Client: How does a binder grip a greasy helix dotted with charged residues? My target is a Bacteroidota sialate-O-acetyltransferase: MNRLHSWAKILFIVSLLLSACSKKENGQEENKIPPNTKKADPPKEYPTPAPIINSFGVYYGQRQSLFEVLPISQDDVIFLGNSITDGGEWMELFADKNIKNRGISGDTTKGVYARLGNILRGKPKKIFLMIGINDLGQNISVETVVEGIKNIIKKISTDSPQTKLYVQSILPTNNTFGIYPSGYMRHQSIADLNEKIKNLCKENALVYIDLYKEFVTPGTQLLDPAYTNDGLHLVGKAYFKWRDLILPFVKE

My starting minibinder, 85 residues long, is: SLAEAMKGFSEEEKMKFMRKVALKDAKRLKAQLKRKLKNTGDPDRKEKIKKMIELTEQIIDLLENGPDDIEDEVIELLERIMAYA

Folding the sequences together gives this model.
């Protein structure tokens, strides 16, 4: 462990907190009480550990409500997951109008499970799933994340048995950027989770796509810095690499 | 810049310097949080700010009085503050 890196991280986090706390007279955040309004509803506090979705709660609702009314059909190939899926222009990457983005920033195994009903009523041709890093970032145990993925697998197989499910490893992260909390940087837990996902796929006769090994810096558990600018999310060329790796599965 | 201020420092000297900077910044954060608490009317937000102050006080105590190898504990406390923010 590089102790200088730890001190740099400490200074960076305190600096972020100082900046957030020095937002002074946008009194709309805290000092504004709507006229004629009773005591506000209890604050929506996302589950502890606090999910990042509190800061994305408005956005999450916007995406979920849109997806609830958009059609899905038997020709569709669905990309399902969190911010890493959300950030991909999948239809353009594959030049295929049947490819539909169903990623929502901040999403977890529980969030994906909760929105499967709308997706599965369409009986889509394929689903490409990547989920779990936000669960880990919220300090949820590897075992609980595995159970969440198992529940997703079971619901898909029950409600749309003709849908071909492709389960992708979660990607590595990189703690040298100092931006995201340590829960996102549980590098061994990411590797352990991926091994358990691989075993789940074997047990359920599902395709497992090992993206992780293609995105690490060789000999490490760290996301290659060529593919990220924050240690968690991907830059544009990473999406082209991802596309090329899964193209055979998308086309089969 | 911080890098310029530490030019020529050994690694041990850099860590001691960064610890002193962290202490100064943690004391500023405490002062800002106390001002924010005073100016906040929402009871739920008040409770969150009180927790953030308590955690910040623990960080200050570690930085002033703690042993040499406190980095991981300080990071954990900072991450808890971020969860309230």
């Amino acid at each position: 462990m590089n102790r200088l890196h730890s001190w740099a991280k400490i200074l960076f986090i305190v600096s972020l907190l100082l900046s957030a706390c020095s937002k002074k007279e946008n009194g709309q955040e805290e000092n504004k009480i709507p006229p004629n309004t009773k005591k506000a509803d209890p604050p929506k506090e996302y589950p502890t550990p606090a999910p990042i979705i509190n800061s994305f709660g408005v956005y999450y609702g916007q995406r979920q409500s849109l997806f609830e009314v958009l059609p899905i059909s038997q020709d569709d190939v669905i990309f399902l997951g969190n911010s890493i899926t959300d950030g991909g222009e999948w239809m353009e990457l594959f030049a295929d109008k049947n490819i539909k983005n169903r990623g929502i920033s901040g999403d977890t195994t529980k969030g994906v499970y909760a929105r499967l009903g709308n997706i599965l009523r369409g009986k889509p041709k394929k689903i490409f799933l990547m989920i779990g890093i936000n669960d880990l970032g919220q300090n949820i145990s590897v075992e609980t994340v595995v159970e969440g993925i198992k529940n997703i697998i079971k619901k898909i197989s029950t409600d749309s048995p003709q849908t071909k499910l492709y389960v992708q490893s979660i990607l590595p992260t990189n703690n040298t950027f100092g931006i995201y909390p340590s829960g996102y940087m549980r590098h061994q837990s990411i590797a352990d989770l991926n091994e358990k996902i691989k075993n789940l796929c074997k047990e359920n006769a599902l395709v497992y796509i090992d993206l992780y090994k293609e995105f690490v810096t060789p000999g490490t558990q760290l996301l290659d810095p060529a593919y990220t600018n924050d240690g968690l999310h991907l830059v544009g060329k990473a999406y082209f690499k991802w596309r090329d790796l899964i193209l055979p599965f998308v086309k089969e | 810049s911080l890098a310029e201020a530490m030019k020529g420092f050994s690694e041990e000297e850099k860590m001691k310097f960064m610890r002193k900077v962290a202490l100064k910044d943690a004391k500023r954060l405490k002062a800002q949080l106390k001002r924010k608490l005073k100016n906040t009317g929402d009871p739920d937000r008040k409770e969150k700010i009180k927790k953030m102050i308590e955690l910040t006080e623990q960080i200050i105590d570690l930085l002033e009085n703690g042993p040499d190898d406190i980095e991981d504990e300080v990071i954990e406390l900072l991450e808890r503050i971020m969860a309230y923010a």

Consultant: It needs nonpolar surface against nonpolar surface, with partners for the charges. Initially, its first and third helices flank the target's Trp7, Ile10, Leu11, Val14, Leu17 and Leu18, while its Glu71 and Glu79 pair with target Arg3 and Lys9. All structures and outcomes here come from comparing computed models, not from measurement.

Client: Is the A22V candidate expected to keep, gain or lose binding?

Consultant: Likely to lose binding. Binder Ala22, in the first helix, only grazes target Trp7, Ile10 and Leu11. Valine presses against them, but the binder shifts and its Val21 leaves Leu11, suggesting there is little spare room.

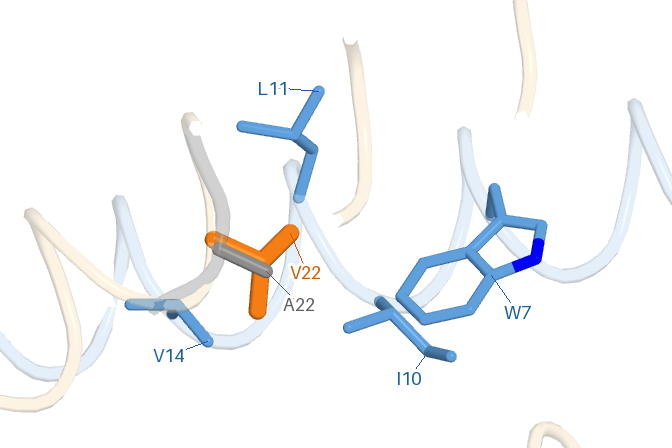
A22V beside target Trp7, Ile10, Leu11 and Val14, with the old side chain gray, the new orange and target residues blue. Here and below, any dashes link polar atoms that lie close in one sampled model; only those that persist from model to model count as bonds in the text.

Client: Say whether R28I/K48Y hurts or helps.

Consultant: Neither, by prediction. Isoleucine rests on target Leu18 as arginine does, and binder position 48, in the second helix, makes no lasting contact either way. The starting design remains the running best.

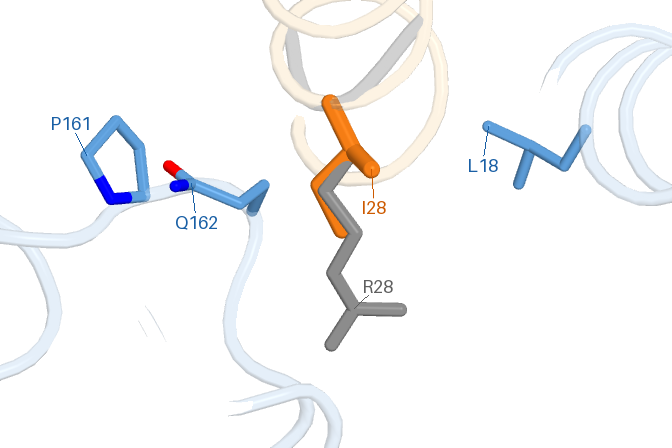
R28I with target Leu18, Pro161 and Gln162.

Client: True or false: A26V/E71T/V74F/L78I would outperform the running best.

Consultant: False, it is predicted to underperform badly, with no reliable binding arrangement. In the starting binder, Ala26 skims target Val14, Val74 and Leu78 cover Ile10, and Glu71 bonds to Arg3 and Trp7. Losing that glutamate or crowding the helix could be responsible, but the mutations cannot be separated.

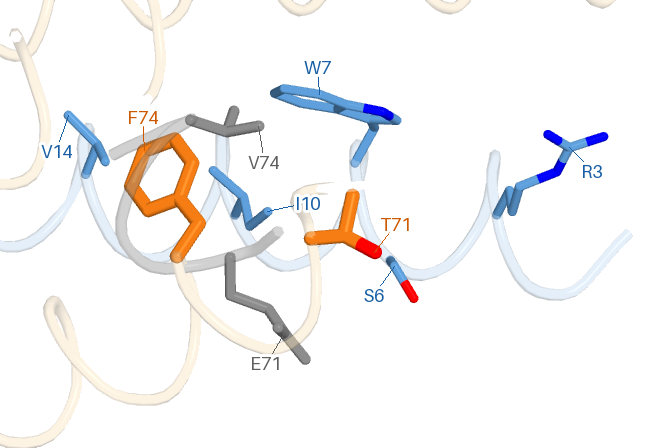
E71T and V74F with target Arg3, Ser6, Trp7, Ile10 and Val14.

Client: Does V21Y reduce the binder's hold?

Consultant: No, the modelled hold becomes firmer. Tyrosine keeps valine's contact with target Leu11 and also reaches Ala205. Binder Glu13 and Phe17 now meet target Lys202, and binder Lys20 hydrogen-bonds to the Glu203 backbone. The longer aromatic side chain apparently bridges to a second patch. This becomes the running best.

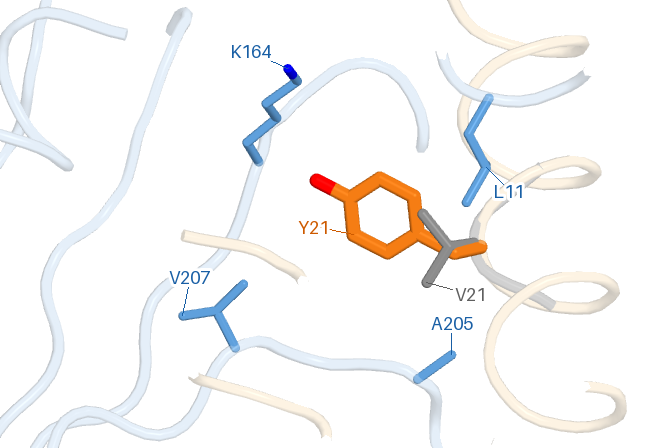
V21Y with target Leu11, Lys164, Ala205 and Val207.

Client: What is expected of L2Y/F9N/R28A/A85G?

Consultant: Likely to lose a great deal of binding. Binder Arg28 by now hydrogen-bonds to the backbone of target Gln162 and Thr163, whereas alanine merely touches Leu18. Asn9 gives up phenylalanine's contact with target Lys202, and Gly85 loses a faint one with Leu17. The binder shifts, its Tyr2 landing on target Phe249 and Glu252. Weakening the second patch is a plausible cause.

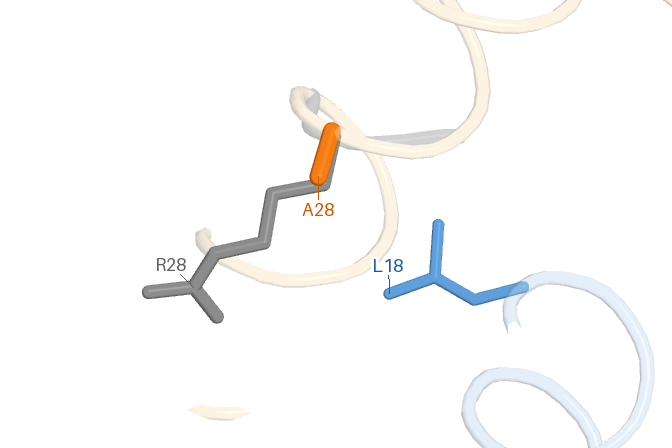
R28A with target Leu18.

Client: Does L2F/F9W/Q32L/D68E hurt or help?

Consultant: It helps, in the predictions. In the binder's opening loop, Phe2 settles on target Leu11 and Val207, which leucine hardly reaches, and Trp9 stays against Lys202. Leu32 contacts target Leu18 where glutamine meets Cys21, and Glu68 preserves a backbone hydrogen bond to Arg3. Binder Glu4 and Asp25 gain salt bridges to target Lys213 and Lys164. Fuller nonpolar coverage may explain the gain, though no single mutation earns the credit. All four enter the running best.

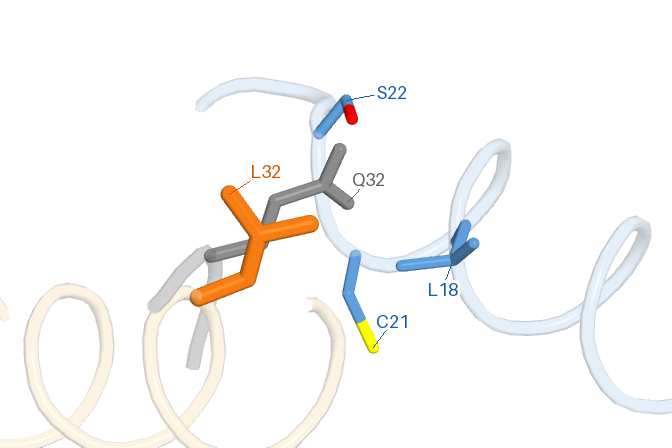
Q32L with target Leu18, Cys21 and Ser22.

Client: True or false: M15I/K24R would outperform the running best.

Consultant: False, it is predicted to fall far short. Yet binder position 15 still lies against target Arg3, Leu4 and Trp7, and position 24 still hydrogen-bonds to the Asn204 and Ala205 backbone. The contacts leave this unexplained.

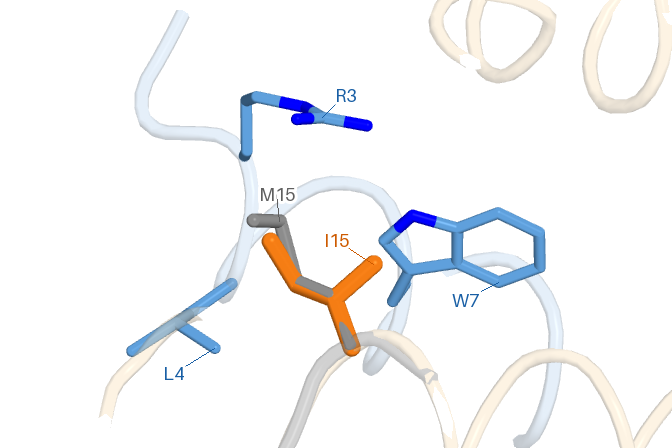
M15I with target Arg3, Leu4 and Trp7.

Client: Does E13D/R19K/K36H/D69E reduce the hold?

Consultant: Yes, the computed hold is reduced. Binder Asp13 and Lys19 retain their contacts with target Lys202 and Trp7, and Glu69 adds a salt bridge to Arg3. His36 gives up lysine's salt bridge to target Glu25, which binder Arg35 takes over while releasing Gln74. Binder Leu32 also leaves target Leu18. The new charge pairs seem not to repay the rearrangement.

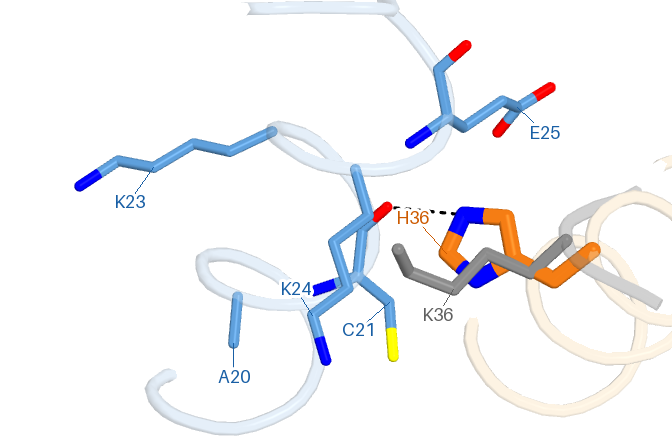
K36H with target Ala20, Cys21, Lys23, Lys24 and Glu25.

Client: Should K20R/D25S/L33K/L78F keep, gain or lose binding?

Consultant: Likely to lose it, by a wide margin. Binder Ser25 lacks aspartate's salt bridge to target Lys164 and its contact with Leu18. Arg20 keeps the bond to target Glu203 but leaves Ala205, and Lys33 puts a charge beside Cys21. Phe78 extends to target Leu17, but binder Lys24 and Arg28 shed backbone hydrogen bonds. The eroded polar network may outweigh the added packing.

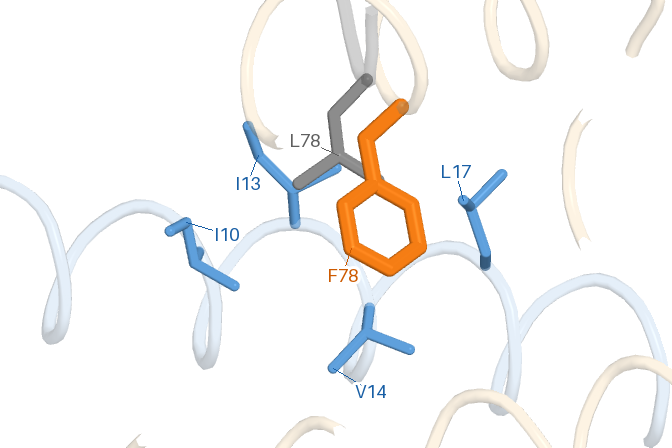
L78F with target Ile10, Ile13, Val14 and Leu17.

Client: Say whether E11R/K14Y/L32I/I81M hurts or helps.

Consultant: It hurts predicted binding severely. Binder positions 11 and 14 both leave target Leu4, and Arg11 pairs with Glu214 but sits near the like-charged Lys241. Ile32 trades target Leu18 for Cys21, while Met81 stays on Leu17. The whole binder shifts, pulling its Phe2 off Leu11 and Trp9 off Lys202, which probably contributes.

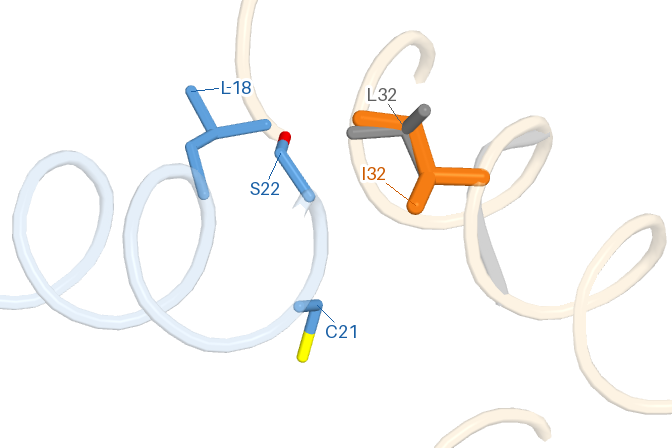
L32I with target Leu18, Cys21 and Ser22.

Client: True or false: K24R alone would outperform the running best.

Consultant: False, it is predicted to do far worse. Arginine keeps the bonds to the target's Asn204 and Ala205 backbone and adds packing on Ala205 and Leu206, while binder Met15 loses target Leu4. That hardly explains so large a drop. Still, this mutation could account for the M15I/K24R result, leaving M15I unjudged.

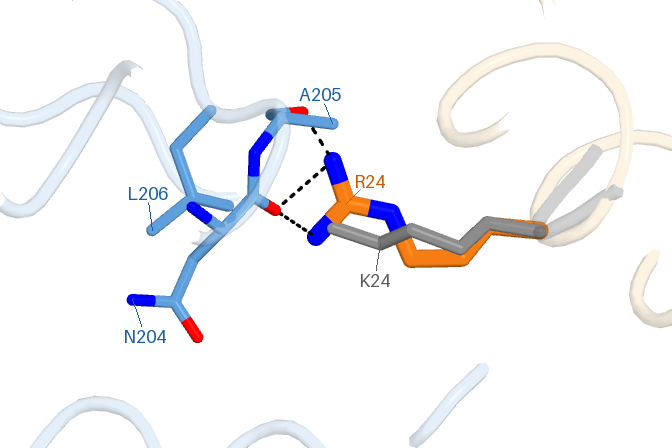
K24R with target Asn204, Ala205 and Leu206.

Client: Does A5Q/E54S reduce the hold?

Consultant: No, the predicted hold becomes much firmer. Binder Ala5 only brushes target Tyr208, whereas glutamine hydrogen-bonds to the Leu206 and Tyr208 backbone and lies against Val207 and Tyr208. Its amide can both donate and accept hydrogen bonds, which suits an exposed strand edge. Binder Phe17 loses target Leu206, and position 54 makes no stable contact before or after. Gln5 is thus the likelier cause, though it is not tested alone. Both join the running best.

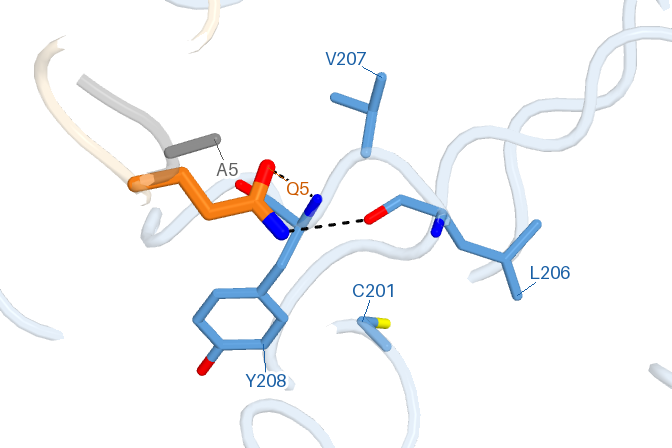
A5Q with target Cys201, Leu206, Val207 and Tyr208.

Client: What is the expectation for W9E/L78E?

Consultant: Likely a large loss of binding. Binder Glu9 abandons tryptophan's contact with target Lys202, despite the opposite charges. Glu78 loses target Val14 and sets a carboxylate against Ile10 and Ile13, where shedding water is probably costly. The binder shifts, and its Phe2 and Glu4 lose their partners.

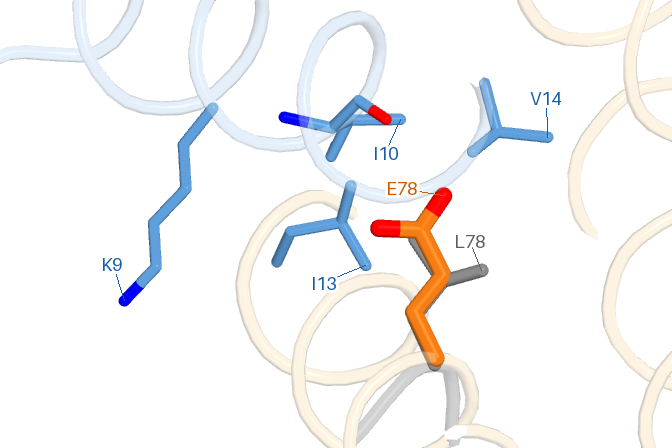
L78E with target Lys9, Ile10, Ile13 and Val14.

Client: Does E4M/K20Q hurt or help?

Consultant: Neither, as modelled. Binder Met4 forfeits the salt bridge to target Lys213, and Gln20 loses the backbone bond to Glu203, scarcely reaching it or Ala205. Those interactions appear dispensable here. The running best stands.

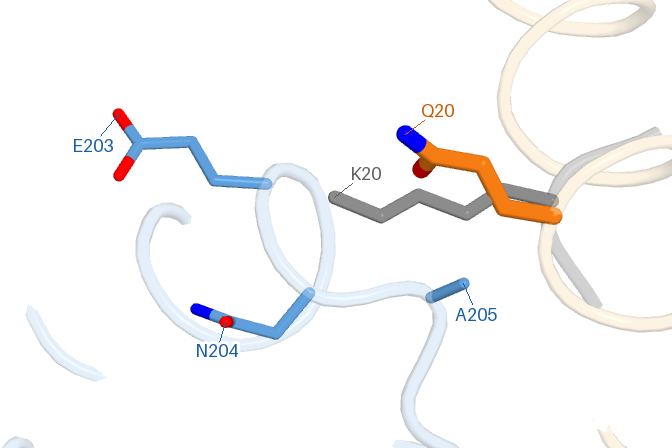
K20Q with target Glu203, Asn204 and Ala205.

Client: True or false: L32P would outperform the running best.

Consultant: False, the two are predicted to tie. Proline touches target Cys21 instead of leucine's Leu18 and Ser22, and a few other contacts lapse, including binder Leu29 on Cys21. Proline usually strains a helix, so the tie suggests this position contributes little to binding.

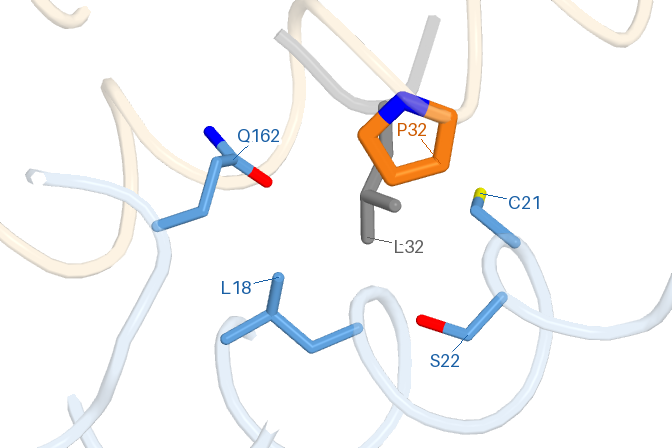
L32P with target Leu18, Cys21, Ser22 and Gln162.

Client: Which design is best overall?

Consultant: The one carrying L2F/A5Q/F9W/V21Y/Q32L/E54S/D68E, predicted to bind far better than the start, with a confidently modelled interface: SFAEQMKGWSEEEKMKFMRKYALKDAKRLKALLKRKLKNTGDPDRKEKIKKMISLTEQIIDLLENGPEDIEDEVIELLERIMAYA

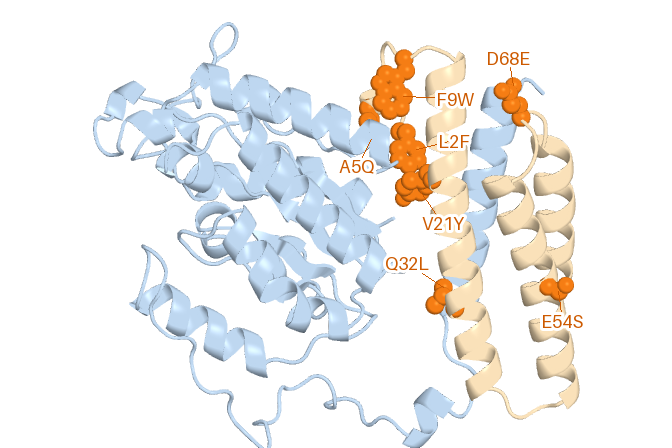
The final complex, with the target pale blue, the binder pale orange and side chains that differ from the start as orange spheres.

Client: So what does this target want?

Consultant: The predictions favor nonpolar coverage of its helix from Leu4 to Leu18, supplied by binder Met15, Met18, Leu29, Val74, Leu78 and Met82, with Glu71 and Glu79 meeting the neighboring charges. They also favor engaging the target's Lys202 to Tyr208 stretch, through tyrosine at binder position 21, glutamine at 5 and lysine at 24. Aromatics at 2 and 9, Asp25 and Arg28 look worth keeping, although that evidence comes from combined mutations. Binder positions 4, 20 and 32 appear tolerant. The predictions disfavor valine at 22, arginine at 24 and, less certainly, a charge at 78 or mutations that pull positions 11 and 14 away from target Leu4.